User: The target is a SinR family protein from the Patescibacteria group, and the binder is a nanobody.

Target sequence: MNTYLVSYDLRKPGKDYAPLHAFLKKYSAYAKPLESLWFVKSPLTAEGVRNEIMTQIDSNDRLFVVNVTKAGAAWTGVDNANSNWIKANM

Starting binder: EVQLVESGGGLVQPGGSLRLSCAASGSISSNYAMAWYRQAPGKGRELVAGISNRGFTDYADSVKGRFTISRDNAKNTLYLQMNSLRPEDTAVYYCAFLDGRGYGEPGKEYWGQGTLVTVSS

Predicted complex (target, then binder):
């Protein structure tokens, strides 16, 4: 299954985005190395992943989904749990 | 630990139909995703259809409108209904299972041994 980078800009002040976070945590495998950047594993296409996540955001919000399977990555300042996840899934 | 058993492959004429099954057993979490892949002779393994842990489905362009993925959660069984089969659908079909492990843990992928589908006149 593919690994997807999910990044967003949440544009509505005062909106409760806890449902978006709960939705992303329901992916079978995920990591959250930054406040607005997640990795998820999915059997869907990038469009399919975007469509799922769109149900949880506002029309003013911005969402970007990129297939990063075997793309390689580098990072700094990320905790061990997220770092290990990225090493295992990219 | 999860074990996967595919069934339903065989020889069929062009335009025909087959239904593949994949039964999952073992220590299965409630948070899993499944997919069908295929590998034709001399080619790489490609995604055919997927179903997310939330029940969303997606298909490769080459099979869209002809194949339907579905899941019976009570039986932990994945299905692929294949209609209007073509010779280019000839491949070994594999079931794949992604078992959720929670925050920061790598997911575990399981694969079946495959079931052969041959579409020939």
């Amino acid at each position: 299954m593919n690994t997807y980078l999910v990044s967003y800009d949440l544009r509505k002040p005062g909106k409760d985005y806890a449902p978006l976070h709960a939705f992303l945590k329901k992916y079978s495998a995920y990591a959250k190395p930054l406040e607005s950047l997640w990795f998820v594993k999915s059997p869907l296409t990038a469009e399919g992943v975007r469509n799922e996540i769109m149900t949880q955001i506002d029309s003013n919000d911005r969402l970007f989904v990129v297939n990063v399977t075997k793309a390689g990555a580098a990072w700094t300042g990320v905790d061990n749990a997220n770092s290990n996840w990225i090493k295992a899934n990219m | 630990e999860v074990q996967l058993v595919e069934s339903g492959g065989g020889l069929v004429q062009p335009g025909g139909s087959l239904r593949l099954s994949c039964a999952a057993s073992g220590s299965i979490s409630s948070n899993y995703a499944m997919a069908w892949y295929r590998q034709a002779p001399g080619k790489g393994r490609e995604l055919v259809a997927g179903i997310s842990n939330r029940g969303f489905t997606d298909y490769a362009d080459s099979v869209k409108g002809r194949f339907t993925i579905s899941r019976d959660n009570a039986k932990n069984t994945l299905y692929l209904q294949m209609n209007s089969l073509r010779p280019e659908d000839t491949a070994v079909y594999y079931c794949a299972f992604l078992d959720g492990r929670g925050y920061g843990e790598p997911g575990k992928e399981y694969w079946g041994q495959g079931t052969l589908v041959t579409v020939s006149s």

Where do they meet?

Expert: The site spans the target's M1, the stretch from F23 to K32, residues K41 to T55, and a helix bearing N82 and W85. Numbering is sequential along each chain, not an antibody scheme. However plausible, these structures and binding effects are computed rather than measured.

User: Taking the starting binder as the baseline, do you estimate that N to E at position 53 strengthens, weakens or preserves binding?

Expert: Strengthens, by this prediction. In CDR2, N53 hydrogen-bonds to the target's K26 backbone. The longer E53 instead lies against target Y27 and S28, bonding to the latter's backbone and side chain, which may explain the gain. This mutant becomes the baseline.

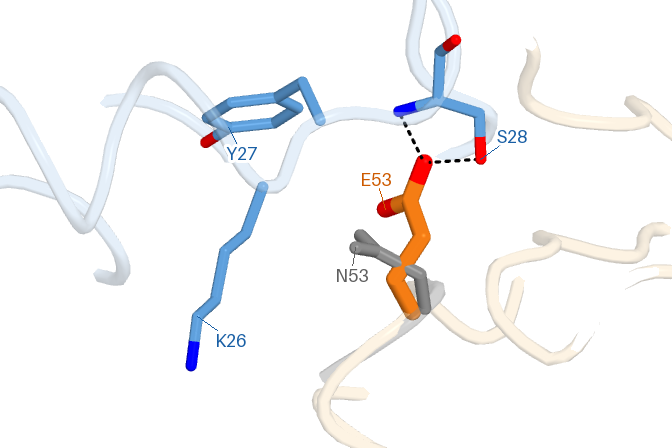
N to E at position 53 beside target K26, Y27 and S28, with the old side chain gray, the new orange and the target blue. In every panel, a dashed line is a polar contact in that particular model; some don't hold up in repeat predictions, and the text doesn't count them.

User: Is R to N at position 54, with G to P at position 107, an upgrade?

Expert: No, more of a predicted sidegrade, so the baseline stays. N54 removes a positive charge near target K26 but loses a hydrogen bond to target F23. In CDR3, P107 meets target A29 and N89, while binder N31 and E109 lose hydrogen bonds. Gains and losses may cancel.

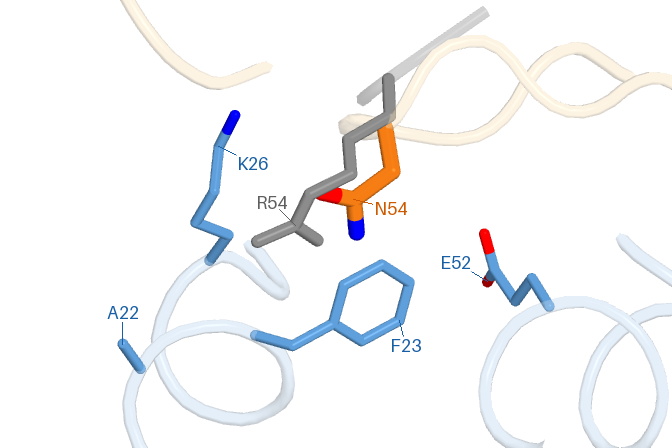
R to N at position 54, near target F23 and K26.

User: Say what E to N at position 53, R to N at position 54 and P to G at position 106 do to the interaction.

Expert: They tighten the modelled interaction and are all kept. N53 hydrogen-bonds to target K26 and S28. N54 retains the bond to the target's F23 backbone without arginine's like charge near K26, while G106 gives up contact with target A88. No single substitution can take the credit.

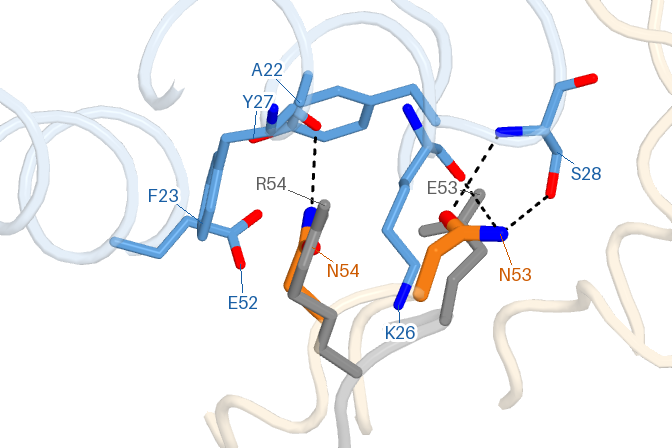
E to N at position 53 and R to N at position 54, near target F23, K26 and S28.

User: Choose a label for F to M at position 56, G to T at position 100 and R to F at position 101: beneficial, detrimental or neutral.

Expert: Strongly detrimental, as predicted. M56 gains target L44 but loses the aromatic ring's contacts with target F23 and T55. T100 settles against target S28, while F101 loses the backbone hydrogen bond to it. Either loop could be responsible.

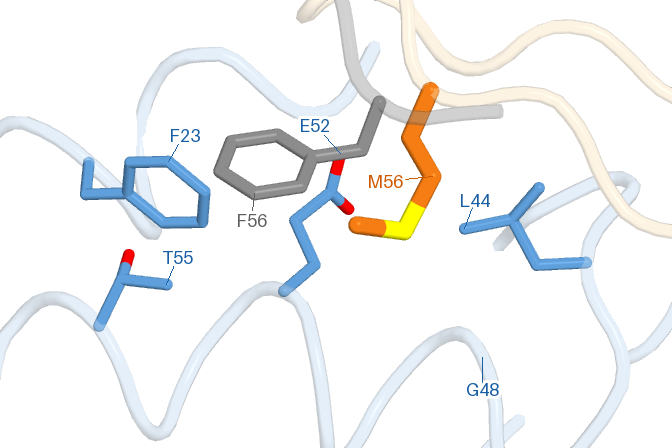
F to M at position 56, among target F23, L44, E52 and T55.

User: Assume Y to F at position 32, D to G at position 99 and G to P at position 100. Does binding drop?

Expert: No, it's predicted to stay level, and the baseline stands. These positions at most graze target S28, before or after. Binder N31 and N53 lose hydrogen bonds to target K26, apparently at little net cost.

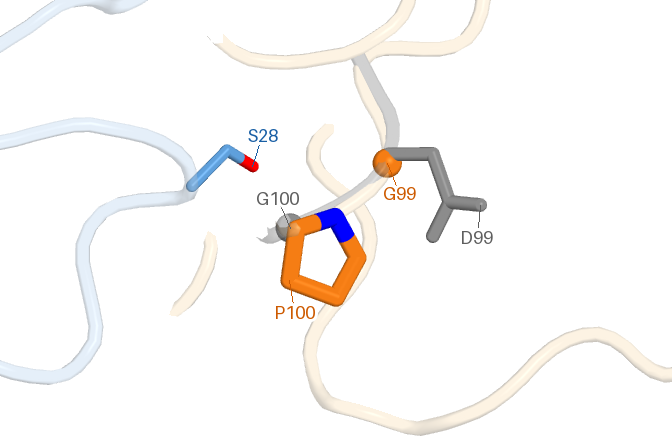
D to G at position 99 and G to P at position 100, beside target S28.

User: Could S to G at position 52 give a tighter hold?

Expert: No, a looser hold is expected. Binder S52, in CDR2, rests on target L44 and hydrogen-bonds to target E52. Glycine loses that bond and most of the packing, suggesting the small hydroxyl side chain matters.

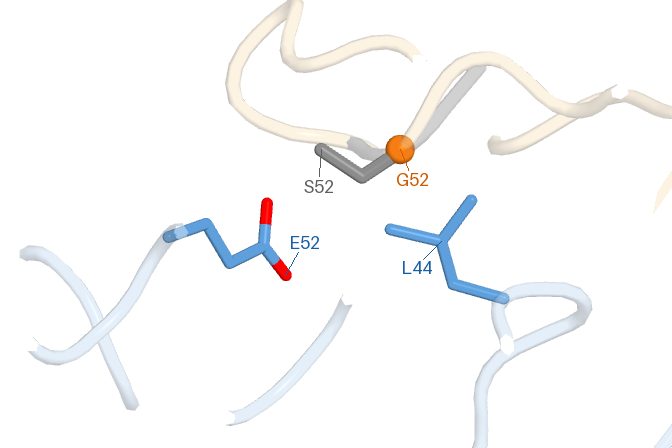
S to G at position 52, beside target L44 and E52.

User: What is your best estimate for A to G at position 35, N to I at position 54 and D to L at position 99?

Expert: They weaken predicted binding. G35 loses most of alanine's contact with target P43, and nonpolar I54 loses the hydrogen bond to target F23 and contact with K26. L99 remains peripheral, so the other two seem likelier causes.

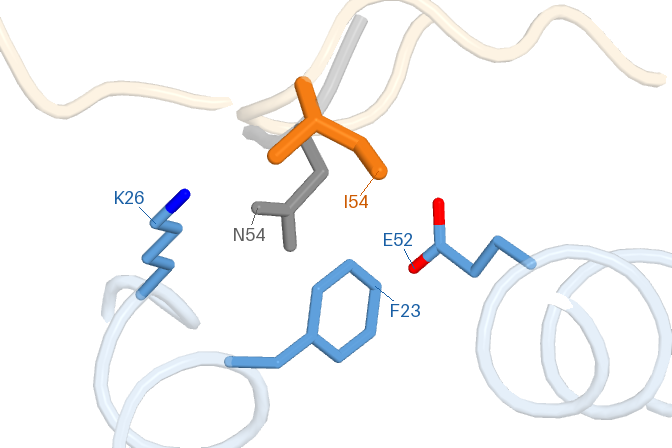
N to I at position 54, near target F23 and K26.

User: Is L to F at position 98, with E to D at position 105, an upgrade?

Expert: Yes, a predicted upgrade, and the new baseline. In CDR3, F98 keeps target M1 and trades packing against S28 and K41 for P43, a nonpolar surface that may suit its ring. D105 preserves the backbone hydrogen bond to target W85. The pair gains even though binder E109 loses its salt bridge to K41.

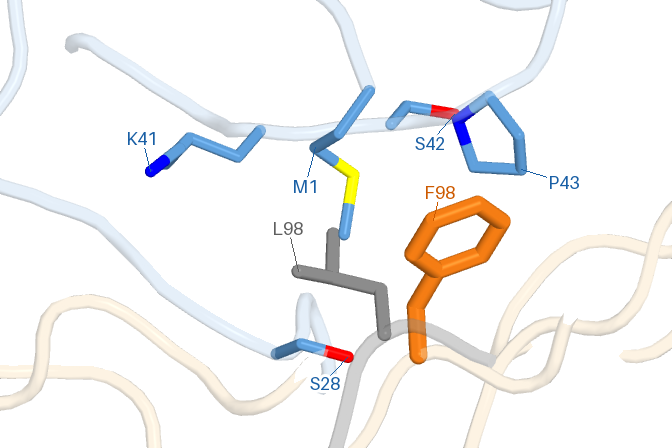
L to F at position 98, among target M1, S28, K41 and P43.

User: What do Y to P at position 32, G to S at position 50 and G to T at position 100 do to the interaction?

Expert: They loosen it greatly in the model. S50 and T100 add contacts with target P43 and S28 respectively, but binder A35, L47 and D58 lose packing, which suggests crowding. P32 has no stable contact and might distort CDR1.

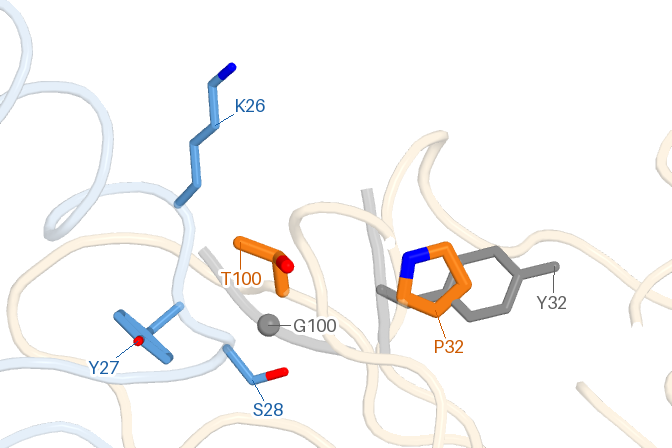
G to T at position 100 and Y to P at position 32, near target K26, Y27 and S28.

User: Is N to D at position 53 beneficial, detrimental or neutral?

Expert: Severely detrimental, by prediction. D53 bonds to target S28 but loses the K26 backbone, perhaps because aspartate lacks asparagine's hydrogen-bond donor. Yet glutamate, also acidic, helps in the starting binder, so neither charge nor that lost bond fully explains the drop.

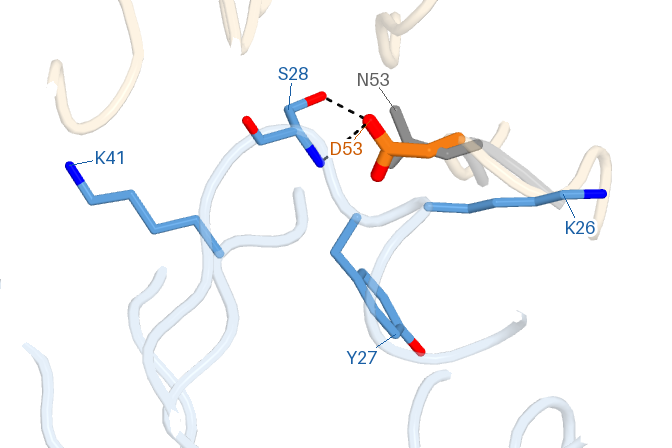
N to D at position 53, near target K26, Y27 and S28.

User: Suppose N to F at position 31 and Y to W at position 103 are introduced. Does binding drop?

Expert: Yes, it's predicted to drop sharply. In the baseline, N31 in CDR1 hydrogen-bonds to target K26, and Y103 in CDR3 nestles among target Y30, A31, A81 and N82. Larger rings may not fit, but the mutant cannot be placed reliably, so its contacts are unknown.

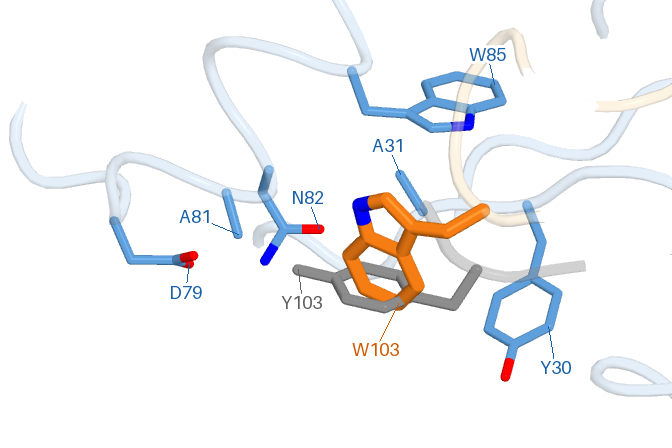
Y to W at position 103, overlaid on the baseline pose near target Y30, A31 and N82.

User: Could S to Y at position 52 tighten the hold?

Expert: No, the computed hold is far looser, with no trustworthy binding arrangement. Tyrosine is probably too large for serine's place between target L44 and E52.

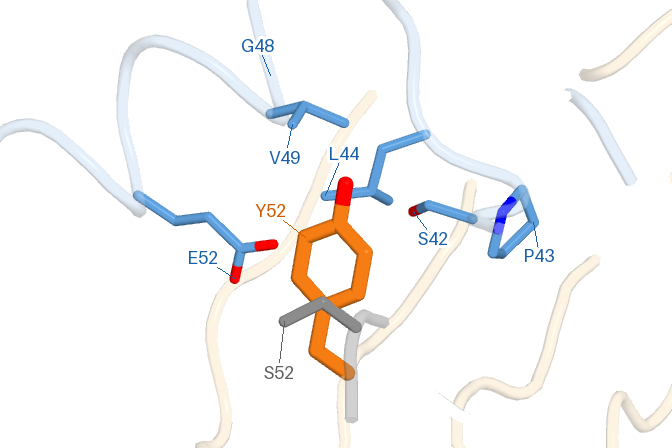
S to Y at position 52, overlaid on the baseline pose near target L44 and E52.

User: Would G to V at position 50, G to S at position 100 and D to L at position 105 strengthen, weaken or preserve binding?

Expert: Weaken it greatly, by this prediction. V50 presses on target P43 and L44, which binder A35 and L47 lose, again suggesting crowding. S100 adds contact with target S28, and L105 keeps the backbone bond to target W85.

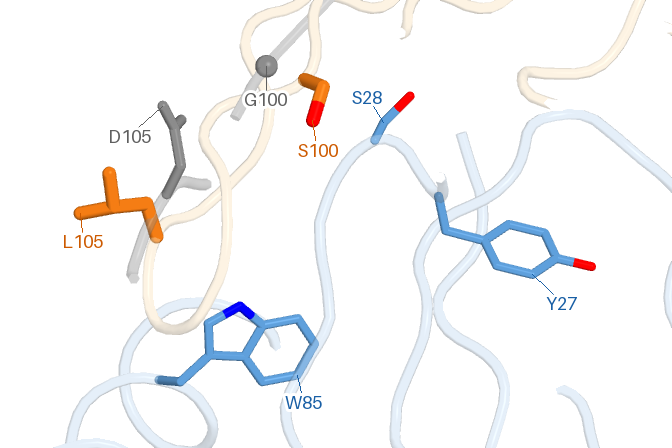
D to L at position 105 and G to S at position 100, with target Y27, S28 and W85.

User: Is N to I at position 31, with G to T at position 50, an upgrade?

Expert: No, a large predicted downgrade, without a dependable pose. Isoleucine's side chain cannot replace N31's hydrogen bond to target K26, and threonine adds bulk where G50 skims target L44. Either could contribute.

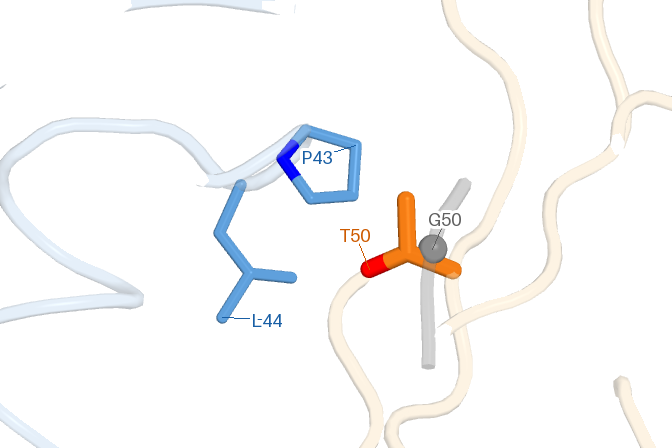
G to T at position 50, beside target P43 and L44.

User: Say what G to I at position 102 and D to V at position 105 do.

Expert: They loosen the modelled interaction. I102 loses glycine's backbone hydrogen bonds to target S28 and Y30, and V105 loses the bond to target W85. These branched residues may disfavor the shape CDR3 needs.

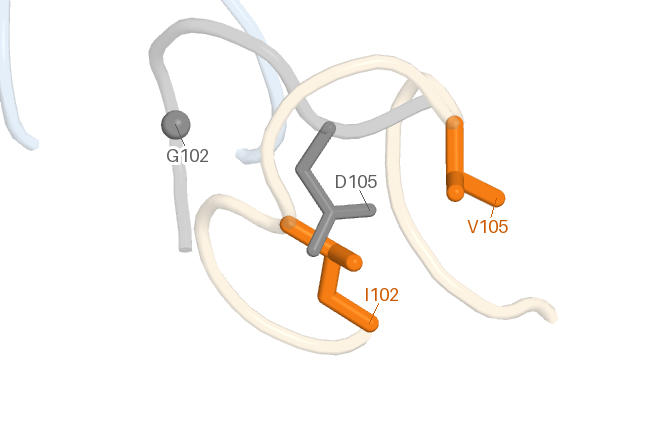
G to I at position 102 and D to V at position 105, with the baseline binder overlaid on the mutant's pose.

User: Which label fits D to I at position 99: beneficial, detrimental or neutral?

Expert: Beneficial, as computed, so it joins the baseline. Both residues only brush target S28, though binder E109 regains a hydrogen bond to the target's M1 backbone. Direct contacts don't explain the gain; an effect on CDR3's shape is possible.

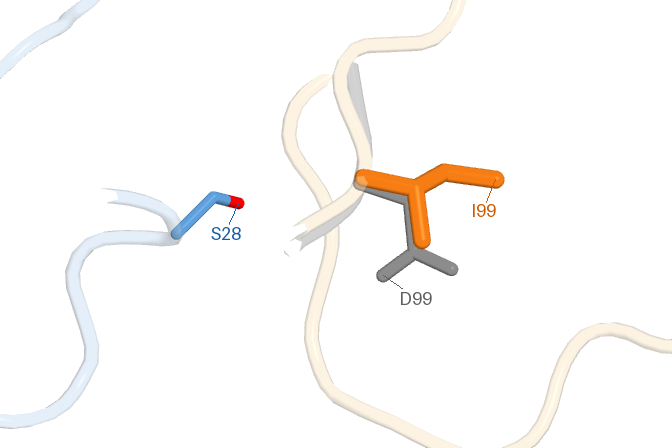
D to I at position 99, beside target S28.

User: Which design is best overall?

Expert: This baseline, predicted to bind far better than the start, with a confidently modelled interface: EVQLVESGGGLVQPGGSLRLSCAASGSISSNYAMAWYRQAPGKGRELVAGISNNGFTDYADSVKGRFTISRDNAKNTLYLQMNSLRPEDTAVYYCAFFIGRGYGDGGKEYWGQGTLVTVSS

It carries R to N at position 54, L to F at position 98, D to I at position 99, E to D at position 105 and P to G at position 106.

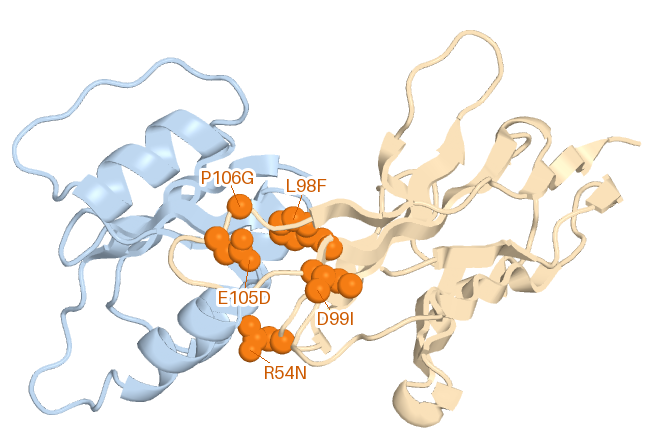
The final complex, with the target pale blue, the binder pale orange and side chains differing from the start as orange spheres.

User: What does this target want from a binder?

Expert: In CDR2, the predictions favor a small hydroxyl residue, S52, against target L44 and E52, and neutral amides at 53 and 54 to bond with the target backbone at K26 and F23. Aromatic F56 covers target F23 and T55, while D58, never varied, bonds to target T45.

In CDR3, they favor aromatic F98 against target M1, isoleucine at 99, and Y103 against target Y30 and N82. The backbone of R101, G102 and G104 pairs with target S28 and Y30, and that of D105 and G106 reaches target W85 and K41.

They disfavor glycine or tyrosine at binder position 52 and aspartate at 53. Less certainly, since these substitutions come in combinations, they argue against any side chain at 50, hydrophobic residues at 31, threonine at 100 and added bulk at 102 or 103.